A nanobody against a Chitinophagaceae plasmid stabilization protein

The target is a plasmid stabilization protein from Chitinophagaceae, or possibly one domain of it. Its site combines an exposed strand near the N-terminus with the neighboring helices. The binder is a 118-residue nanobody. All structures and binding effects described here are computed, not measured.

Target sequence: MGFQVLIKQEAHEDALAAYNYYEEKQAGLGERFLESLLNRYRQLSENPMANGFIAEDPLGVLRDVRLKRYPYVVVYEIIDQEVIVYAVHNTYRNPQNKLRKV

Starting nanobody sequence: QVQLQESGGGLVQAGGSLRLSCAASGSISSTKFMGWYRQAPGKEREFVAAILREGITLYADSVKGRFTISRDNAKNTVYLQMNSLKPEDTAVYYCAVIRFLTLEADYWGQGTQVTVSS

The two are predicted to dock like this:
Amino acid sequence: MGFQVLIKQEAHEDALAAYNYYEEKQAGLGERFLESLLNRYRQLSENPMANGFIAEDPLGVLRDVRLKRYPYVVVYEIIDQEVIVYAVHNTYRNPQNKLRKV
Amino acid sequence: QVQLQESGGGLVQAGGSLRLSCAASGSISSTKFMGWYRQAPGKEREFVAAILREGITLYADSVKGRFTISRDNAKNTVYLQMNSLKPEDTAVYYCAVIRFLTLEADYWGQGTQVTVSS
């Protein structure tokens, strides 16, 4: 029995912005970003506990996982049998932005 | 080519529940949602909810907590369970095959009417 992954609208908007950025750089590059993102979402549905907590999270509930080949992390929380995805954060940006849900 | 057939619409009192179904024929890419849009009279179609083959979901803020989307991959069918219905939910509900990030629909169903009376 897997976990139900629910993407918050703000996280979806993060991902769309990243996709558009890469497509503007080169046609098809956004599609590769999308494939990397979906692979991580699938892994979260199978074993979201495999990834560590964000050390800077004052509530101690947020985790992240890095995309393969892209400087982005998926920021999420596990609640019961759900994985709530809050952000798709660019790791070259200020890491405090990973915690914007609070 | 994909064909979508909705069912389950109808009239229901406010606070009630209704379950929509959408059966798809044909192959749908793993990077596309199946999901629902709705259109109230005089308004533009608006996104409601979507689900990927793996069960990853996205909901519009206006329906989160009240609506649940699910998928039976063996039947190539998605369901929308609508609870705590309000008159504002009155609309034609369209099943769609939806691009993951842009939310643009590639294919539409014919629509099914949902009417919520006060």

Residues are numbered sequentially along each chain, not by an antibody scheme. Binder positions 30–33 lie in CDR1, 52–59 in CDR2 and 100–105 in CDR3. Each variant is compared with the template, the best design so far, and mutations always refer to the binder.

Q: What does I56→T + L58→V + Y59→M + L101→N do? I56 rests against target V5, I7 and Y41, L58 against H12, and Y59 against L6. L101 touches target A15, Y19 and L34 and makes a backbone hydrogen bond with H12.

A: Predicted binding is much weaker, and the variant has no reliable pose. Threonine and asparagine put polar groups on largely hydrophobic surfaces, a plausible cost, but no single mutation can be blamed.

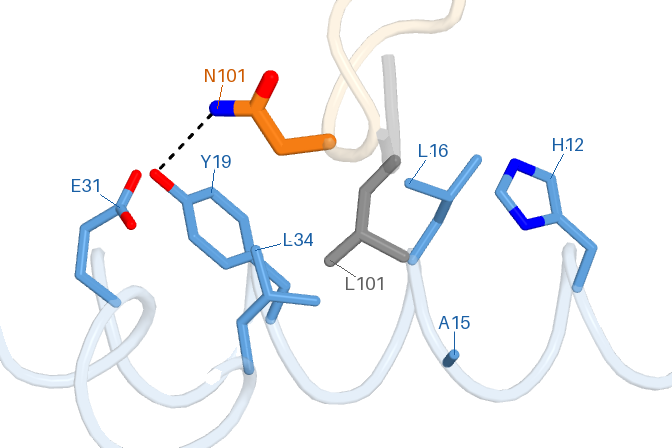
L101→N is shown near target H12, A15, Y19 and L34, with the old side chain gray, the new one orange and target residues blue. These views use one predicted model apiece and draw its polar contacts as dashes; only those that persist from model to model count as bonds in the text.

Q: How does T31→V + L52→I + L58→R + L101→F fare? T31 contacts target L38, which L52 only grazes. L58 lies against target H12, and L101 against A15, Y19 and L34.

A: It comes out far behind in the prediction, without a dependable placement. Arginine adds charge near the histidine and phenylalanine adds rigid bulk against the helices, so either might fit poorly.

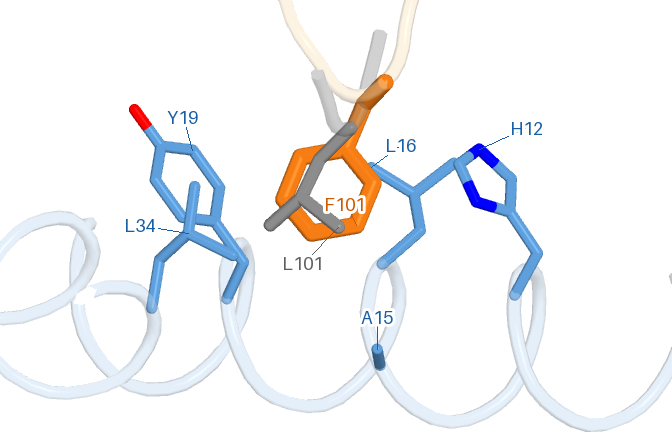
L101→F is shown with target H12, A15, L16, Y19 and L34.

Q: What follows from T31→P + Y59→R + F100→Y + T102→M? T31 meets target L38, Y59 meets L6, and T102 brushes L16. F100 sits among target I7, L34, L38 and Y41, with a backbone hydrogen bond to H12.

A: The variant is predicted to bind far more weakly, and its pose is uncertain. Tyrosine may bury a hydroxyl in a greasy pocket, though proline's restricted backbone or the other mutations could also be responsible.

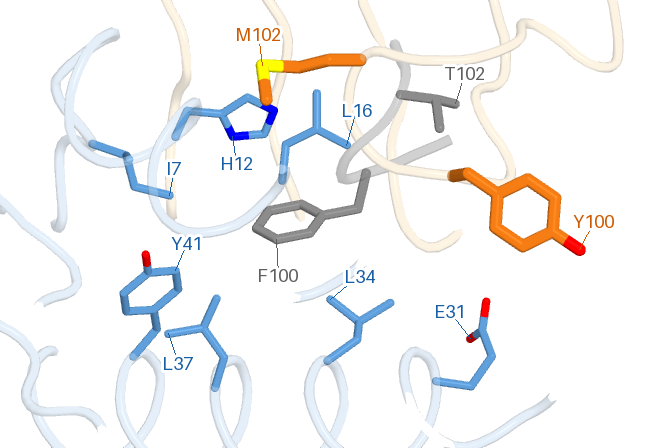
F100→Y and T102→M are shown near target I7, L16, L34 and Y41, with the variant laid onto the template's pose.

Q: What about L58→D + L101→V? The first leucine touches target H12, and the second reaches A15, Y19 and L34.

A: The pair is expected to hurt, and no trustworthy pose emerges. Valine keeps position 101 hydrophobic, whereas aspartate replaces a nonpolar contact with a charge that is costly to shield from water. That makes D58 the likelier cause, though it is not isolated.

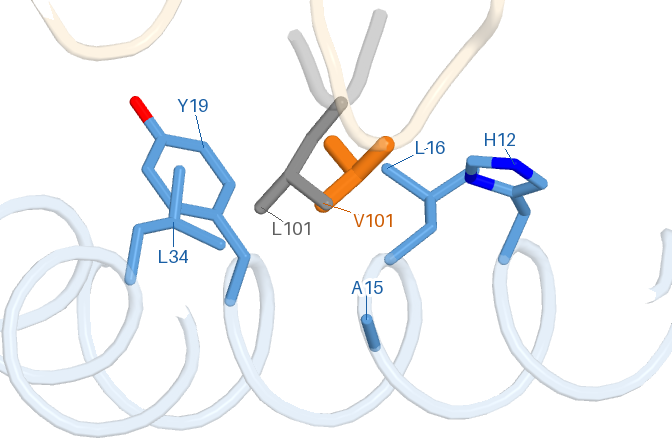
L101→V is shown among target H12, A15, L16, Y19 and L34.

Q: What is the effect of L52→V + L58→I? L52 has only marginal contact with target L38, while L58 leans on H12.

A: Predicted binding is much weaker, with no well-defined pose. Both replacements are hydrophobic but branch closer to the backbone than leucine does, so shape may matter here as much as greasiness.

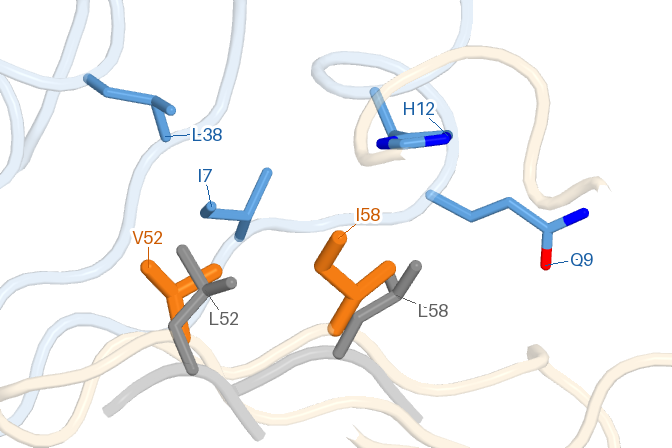
L58→I and L52→V are shown near target I7, H12 and L38.

Q: What happens with L103→R, at a residue that just brushes target H12?

A: The variant is predicted to bind more weakly. R103 finds no lasting partner, and binder L58 loses its contact with H12. The leucine may help organize the nonpolar surface around that histidine, a job poorly suited to a charged side chain.

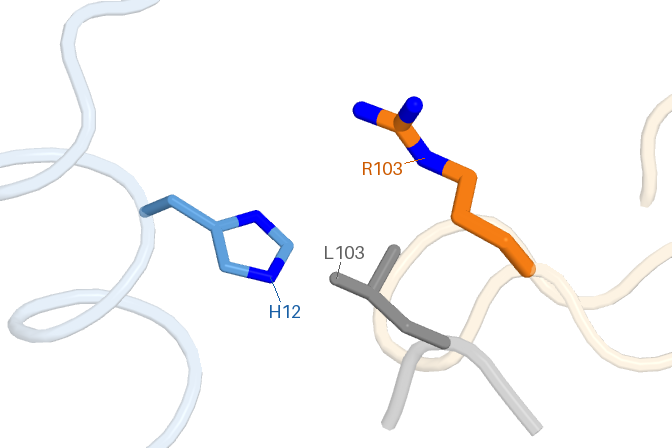
L103→R is shown beside target H12.

Q: Where does T31→F + L52→N + R53→D + I56→V land? T31 touches target L38 and L52 skims it, R53 has no regular contact, and I56 lies on V5, I7 and Y41.

A: It falls far behind in the prediction and cannot be placed reliably. Added bulk at 31, polarity at 52 or the charge reversal at 53 could each disturb the loops, and their effects cannot be separated.

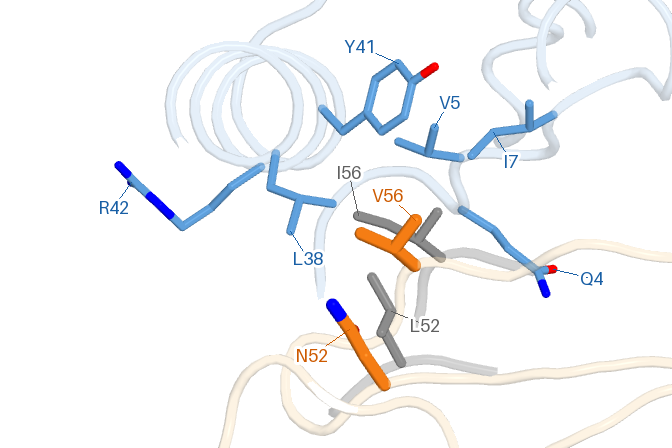
I56→V and L52→N are shown near target V5, I7, L38 and Y41.

Q: How does F100→W + L103→T compare? F100 occupies the pocket of target I7, L34, L38 and Y41, and L103 lightly touches H12.

A: These mutations are expected to hurt greatly, and the pose is again unreliable. Tryptophan may be too large for the pocket, but losing L103 was already unfavorable in the arginine variant and could contribute.

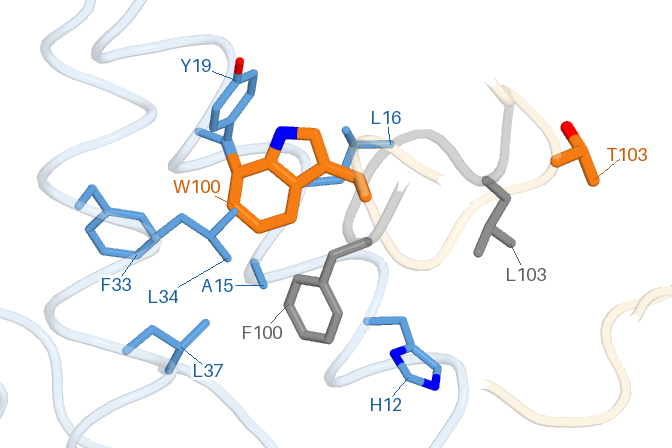
F100→W and L103→T are shown near target H12, L16, L34 and L37.

Q: What does T31→N do on its own? The threonine sits against target L38.

A: The variant is predicted to bind more tightly and becomes the template. N31 only grazes L38, so the contacts do not explain the gain.

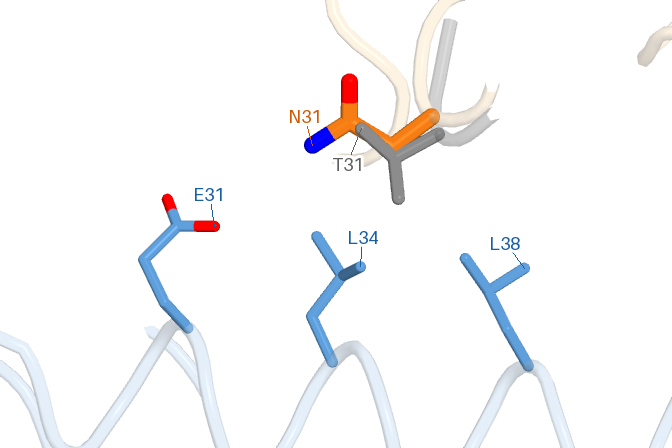
T31→N is shown with target E31, L34 and L38.

Q: What comes of I56→V + T57→I? In this template, I56 contacts target V5, I7, Y41 and R42. T57 pairs its backbone with those of target V5 and I7, and its side chain hydrogen-bonds to the V5 backbone.

A: Predicted binding is stronger, and both mutations are carried forward. V56 keeps V5, I7 and Y41 but no longer reaches R42. I57 preserves the backbone pairing and trades the side-chain hydrogen bond for contact with target Q4 and L6, while binder G55 gains a backbone bond to V5. Isoleucine favors strands and offers more nonpolar surface, so better strand pairing is a reasonable inference, although neither mutation is tested alone.

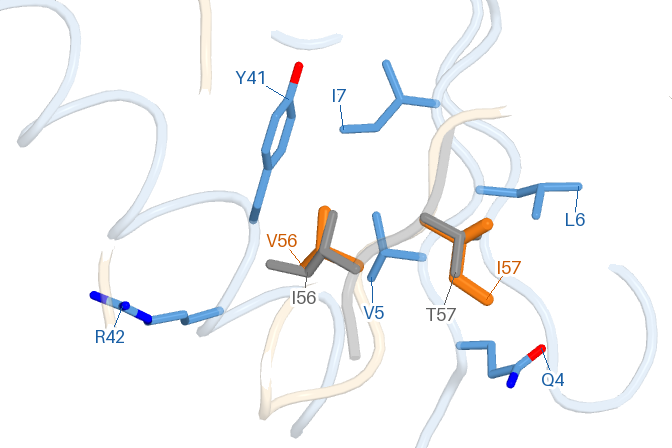
T57→I and I56→V are shown along target Q4, V5, L6 and I7, with Y41 and R42.

Q: How does N31→T + K32→Y + V56→I + A105→P turn out? N31 now hydrogen-bonds to target R42, and V56 touches V5, I7 and Y41. K32 and A105 have no persistent target contacts.

A: The prediction puts it far behind. T31 merely skims L38, I56 touches I7 and Y41 without V5, and Y32 and P105 find no partners. Binder F100 gains contact and a backbone bond with H12, but S30 and G55 lose their backbone bonds to R42 and V5. Losing these anchors and the N31 bond probably outweighs the gain.

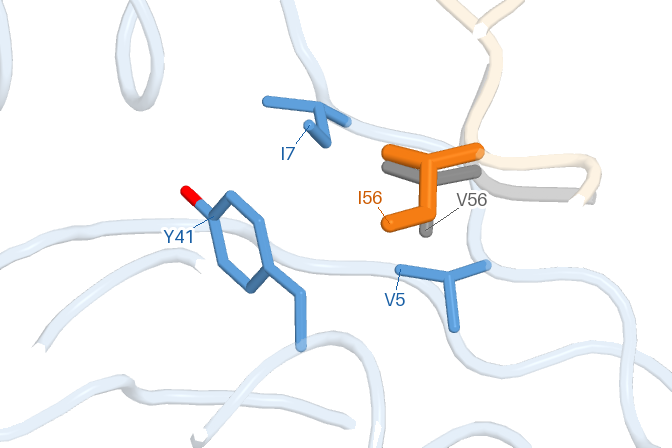
V56→I is shown against target V5, I7 and Y41.

Q: What results from K32→R + L101→V? K32 has no steady partner, while L101 contacts target A15, Y19 and L34 and bonds to H12 through its backbone.

A: Predicted binding is about the same, so the template stays. R32 remains unengaged. V101 keeps the leucine's contacts and also lies against H12 and L16, while binder F100 loses target I7. These small changes may offset one another.

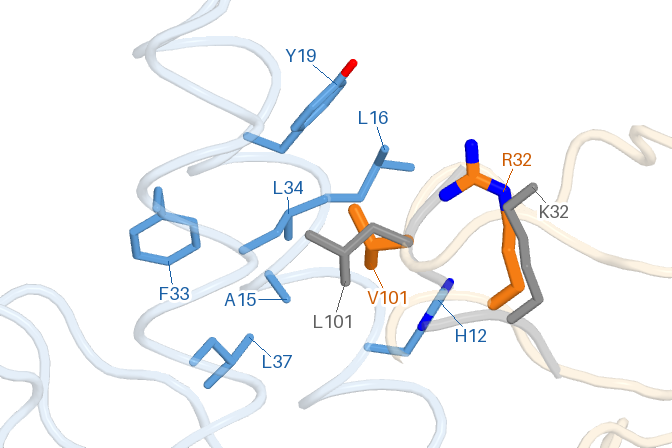
L101→V and K32→R are shown with target H12, A15, L16, Y19 and L34.

Q: What does S30→Y + N31→E + G55→Q + I57→R bring? The S30 backbone and N31 hydrogen-bond to target R42. G55 and I57 pair with the target strand, and I57 also touches Q4 and L6.

A: The variant is predicted to bind much more weakly. The strand pairing survives, Q55 hydrogen-bonds to target S45, and R57 bonds to Q4 but gives up L6. Y30 and E31 have no stable contacts, binder E54 loses its salt bridge to R42, and binder R53 now sits near that like charge. The new bonds apparently cannot repay the losses around R42 and L6.

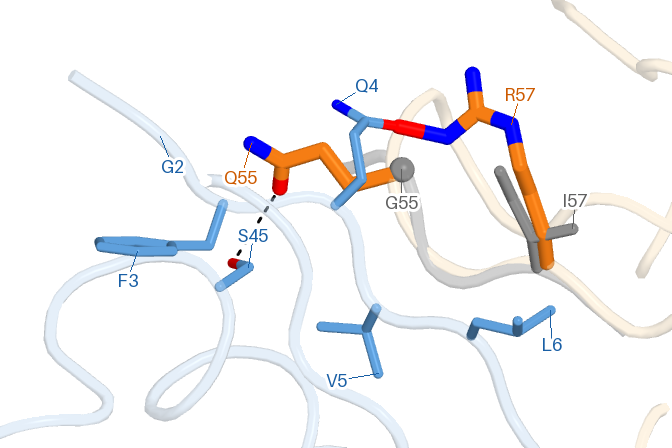
I57→R and G55→Q are shown near target Q4, V5, L6 and S45.

Q: What does K32→R do alone, given that the lysine makes no regular target contact?

A: The prediction is essentially unchanged, and the mutation is not kept. R32 also has no partner, though binder F100 loses target I7. Exchanging one positive side chain for another probably matters little away from the interface.

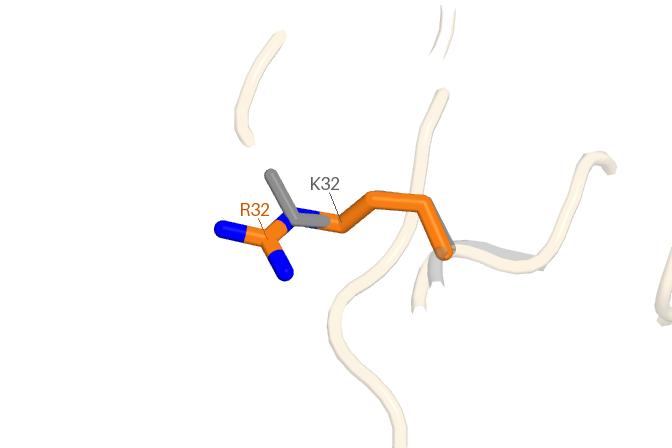
K32→R is shown with no target residue close enough to draw.

Q: How does V56→L + I57→A fare? V56 rests on target V5, I7 and Y41, while I57 covers Q4 and L6 and pairs with the strand backbone.

A: Predicted binding is far weaker. The pose shifts, with L56 against Y41 and R42 and A57 just brushing V5. Binder F33, L58 and Y59 pick up target L38, V5 and Q4, respectively. However, the strand bonds from 55 and 57 disappear, as do the S30 bond to R42 and the L58 contact with H12. Removing both beta-branched residues, which favor an extended backbone, may let the strand slip.

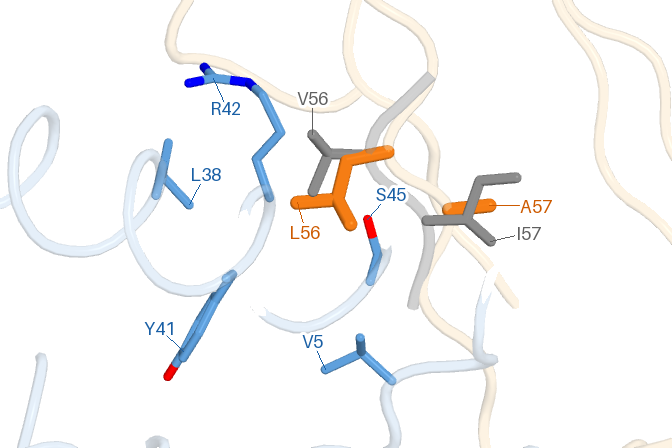
V56→L and I57→A are shown near target V5, Y41 and R42, with the old binder laid onto the new pose.

Q: What about L101→V alone? The leucine lies against target A15, Y19 and L34, with a backbone bond to H12.

A: It comes out level in the prediction, leaving the template in place. V101 retains those interactions and also touches H12 and L16, while binder framework residue D61 loses target Q9. Either aliphatic side chain seems to fit, which strengthens the suspicion of D58 in the earlier pair.

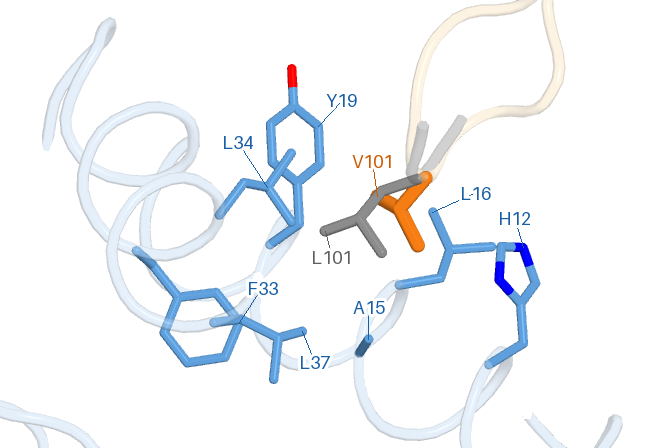
L101→V is shown beside target H12, A15, L16, Y19 and L34.

Q: What happens with K32→R + F33→Y + V56→I + L101→V? Binder K32 and F33 have no lasting target contacts. V56 touches target V5, I7 and Y41, and L101 touches A15, Y19 and L34 and bonds to H12.

A: This variant is predicted to bind more tightly and becomes the template. I56 adds contact with R42. V101 meets A15, L16 and L34 but lacks Y19 and the H12 bond, F100 loses I7, and R32 and Y33 stay off the target. Since K32→R and L101→V are neutral alone and together, the gain may come from fuller packing at 56, an indirect effect of Y33, or the combination. V56→I also appeared in a losing variant, so it cannot take the credit alone.

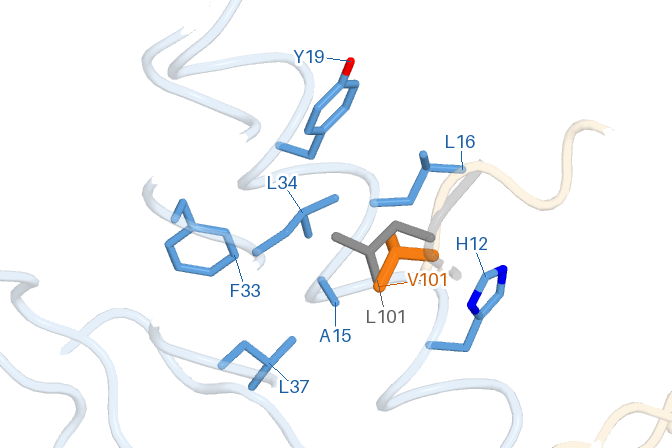
L101→V is shown near target A15, L16, Y19 and L34.

Q: What is the effect of S30→M + I56→M? S30 hydrogen-bonds to target R42 through both backbone and side chain, and I56 contacts V5, I7, Y41 and R42.

A: The pair is expected to hurt badly. M30 has no steady contact, M56 loses I7, and binder G55 loses its bond to V5. Binder D61 gains a backbone bond to Q9, and V101 regains the H12 bond and Y19. These gains seem too small to offset the loosened hold on R42 and the strand.

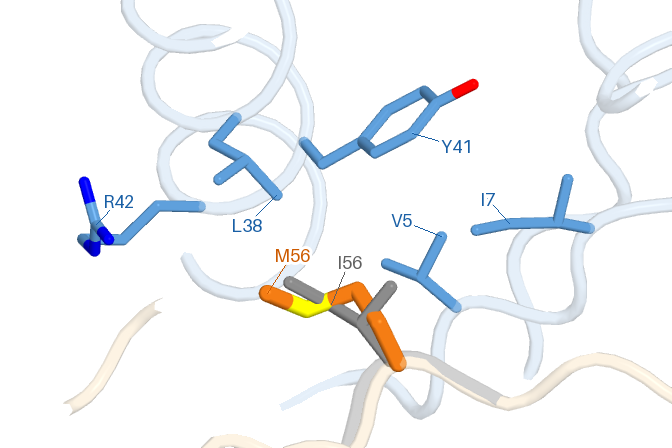
I56→M is shown with target V5, I7, Y41 and R42.

The best design is the K32→R + F33→Y + V56→I + L101→V variant. Relative to the start, it carries T31→N + K32→R + F33→Y + T57→I + L101→V, with isoleucine restored at 56. It is predicted to bind far more tightly than the starting nanobody, and its modelled interface is confident.

Final sequence: QVQLQESGGGLVQAGGSLRLSCAASGSISSNRYMGWYRQAPGKEREFVAAILREGIILYADSVKGRFTISRDNAKNTVYLQMNSLKPEDTAVYYCAVIRFVTLEADYWGQGTQVTVSS

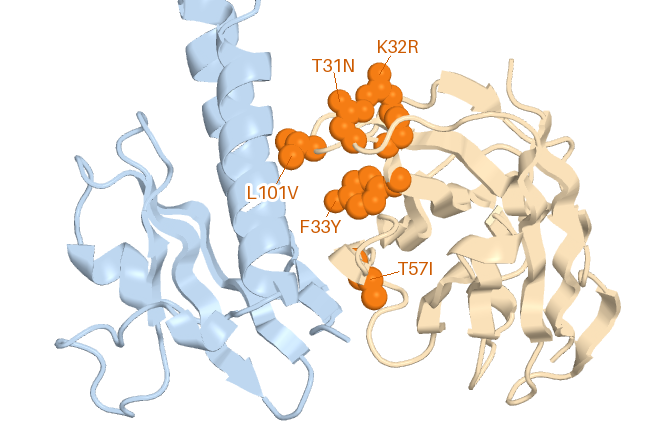
The final complex is shown with the target pale blue, the binder pale orange and side chains that differ from the start as orange spheres.

The predictions favor a binder that pairs CDR2 with the target strand at V5 and I7, using the backbones of G55 and position 57. They favor beta-branched hydrophobic residues there, with isoleucine or valine at 56 against target V5, I7 and Y41, and isoleucine at 57 over Q4 and L6. Binder Y59 also covers L6, while L58 and L103 lie against H12. On the helices, the favored residues are F100 against target L34, L37, L38 and Y41, and leucine or valine at 101 against A15 and L34. Target R42 is best met by the small, polar S30 and the acidic E54, with asparagine preferred to threonine at nearby position 31.

The predictions disfavor arginine at 103 and changes that disrupt the strand pairing or strip R42 of its partners. Replacing L58, enlarging F100 or putting a polar or aromatic residue at 101 also looks risky, though each was tried only alongside other mutations.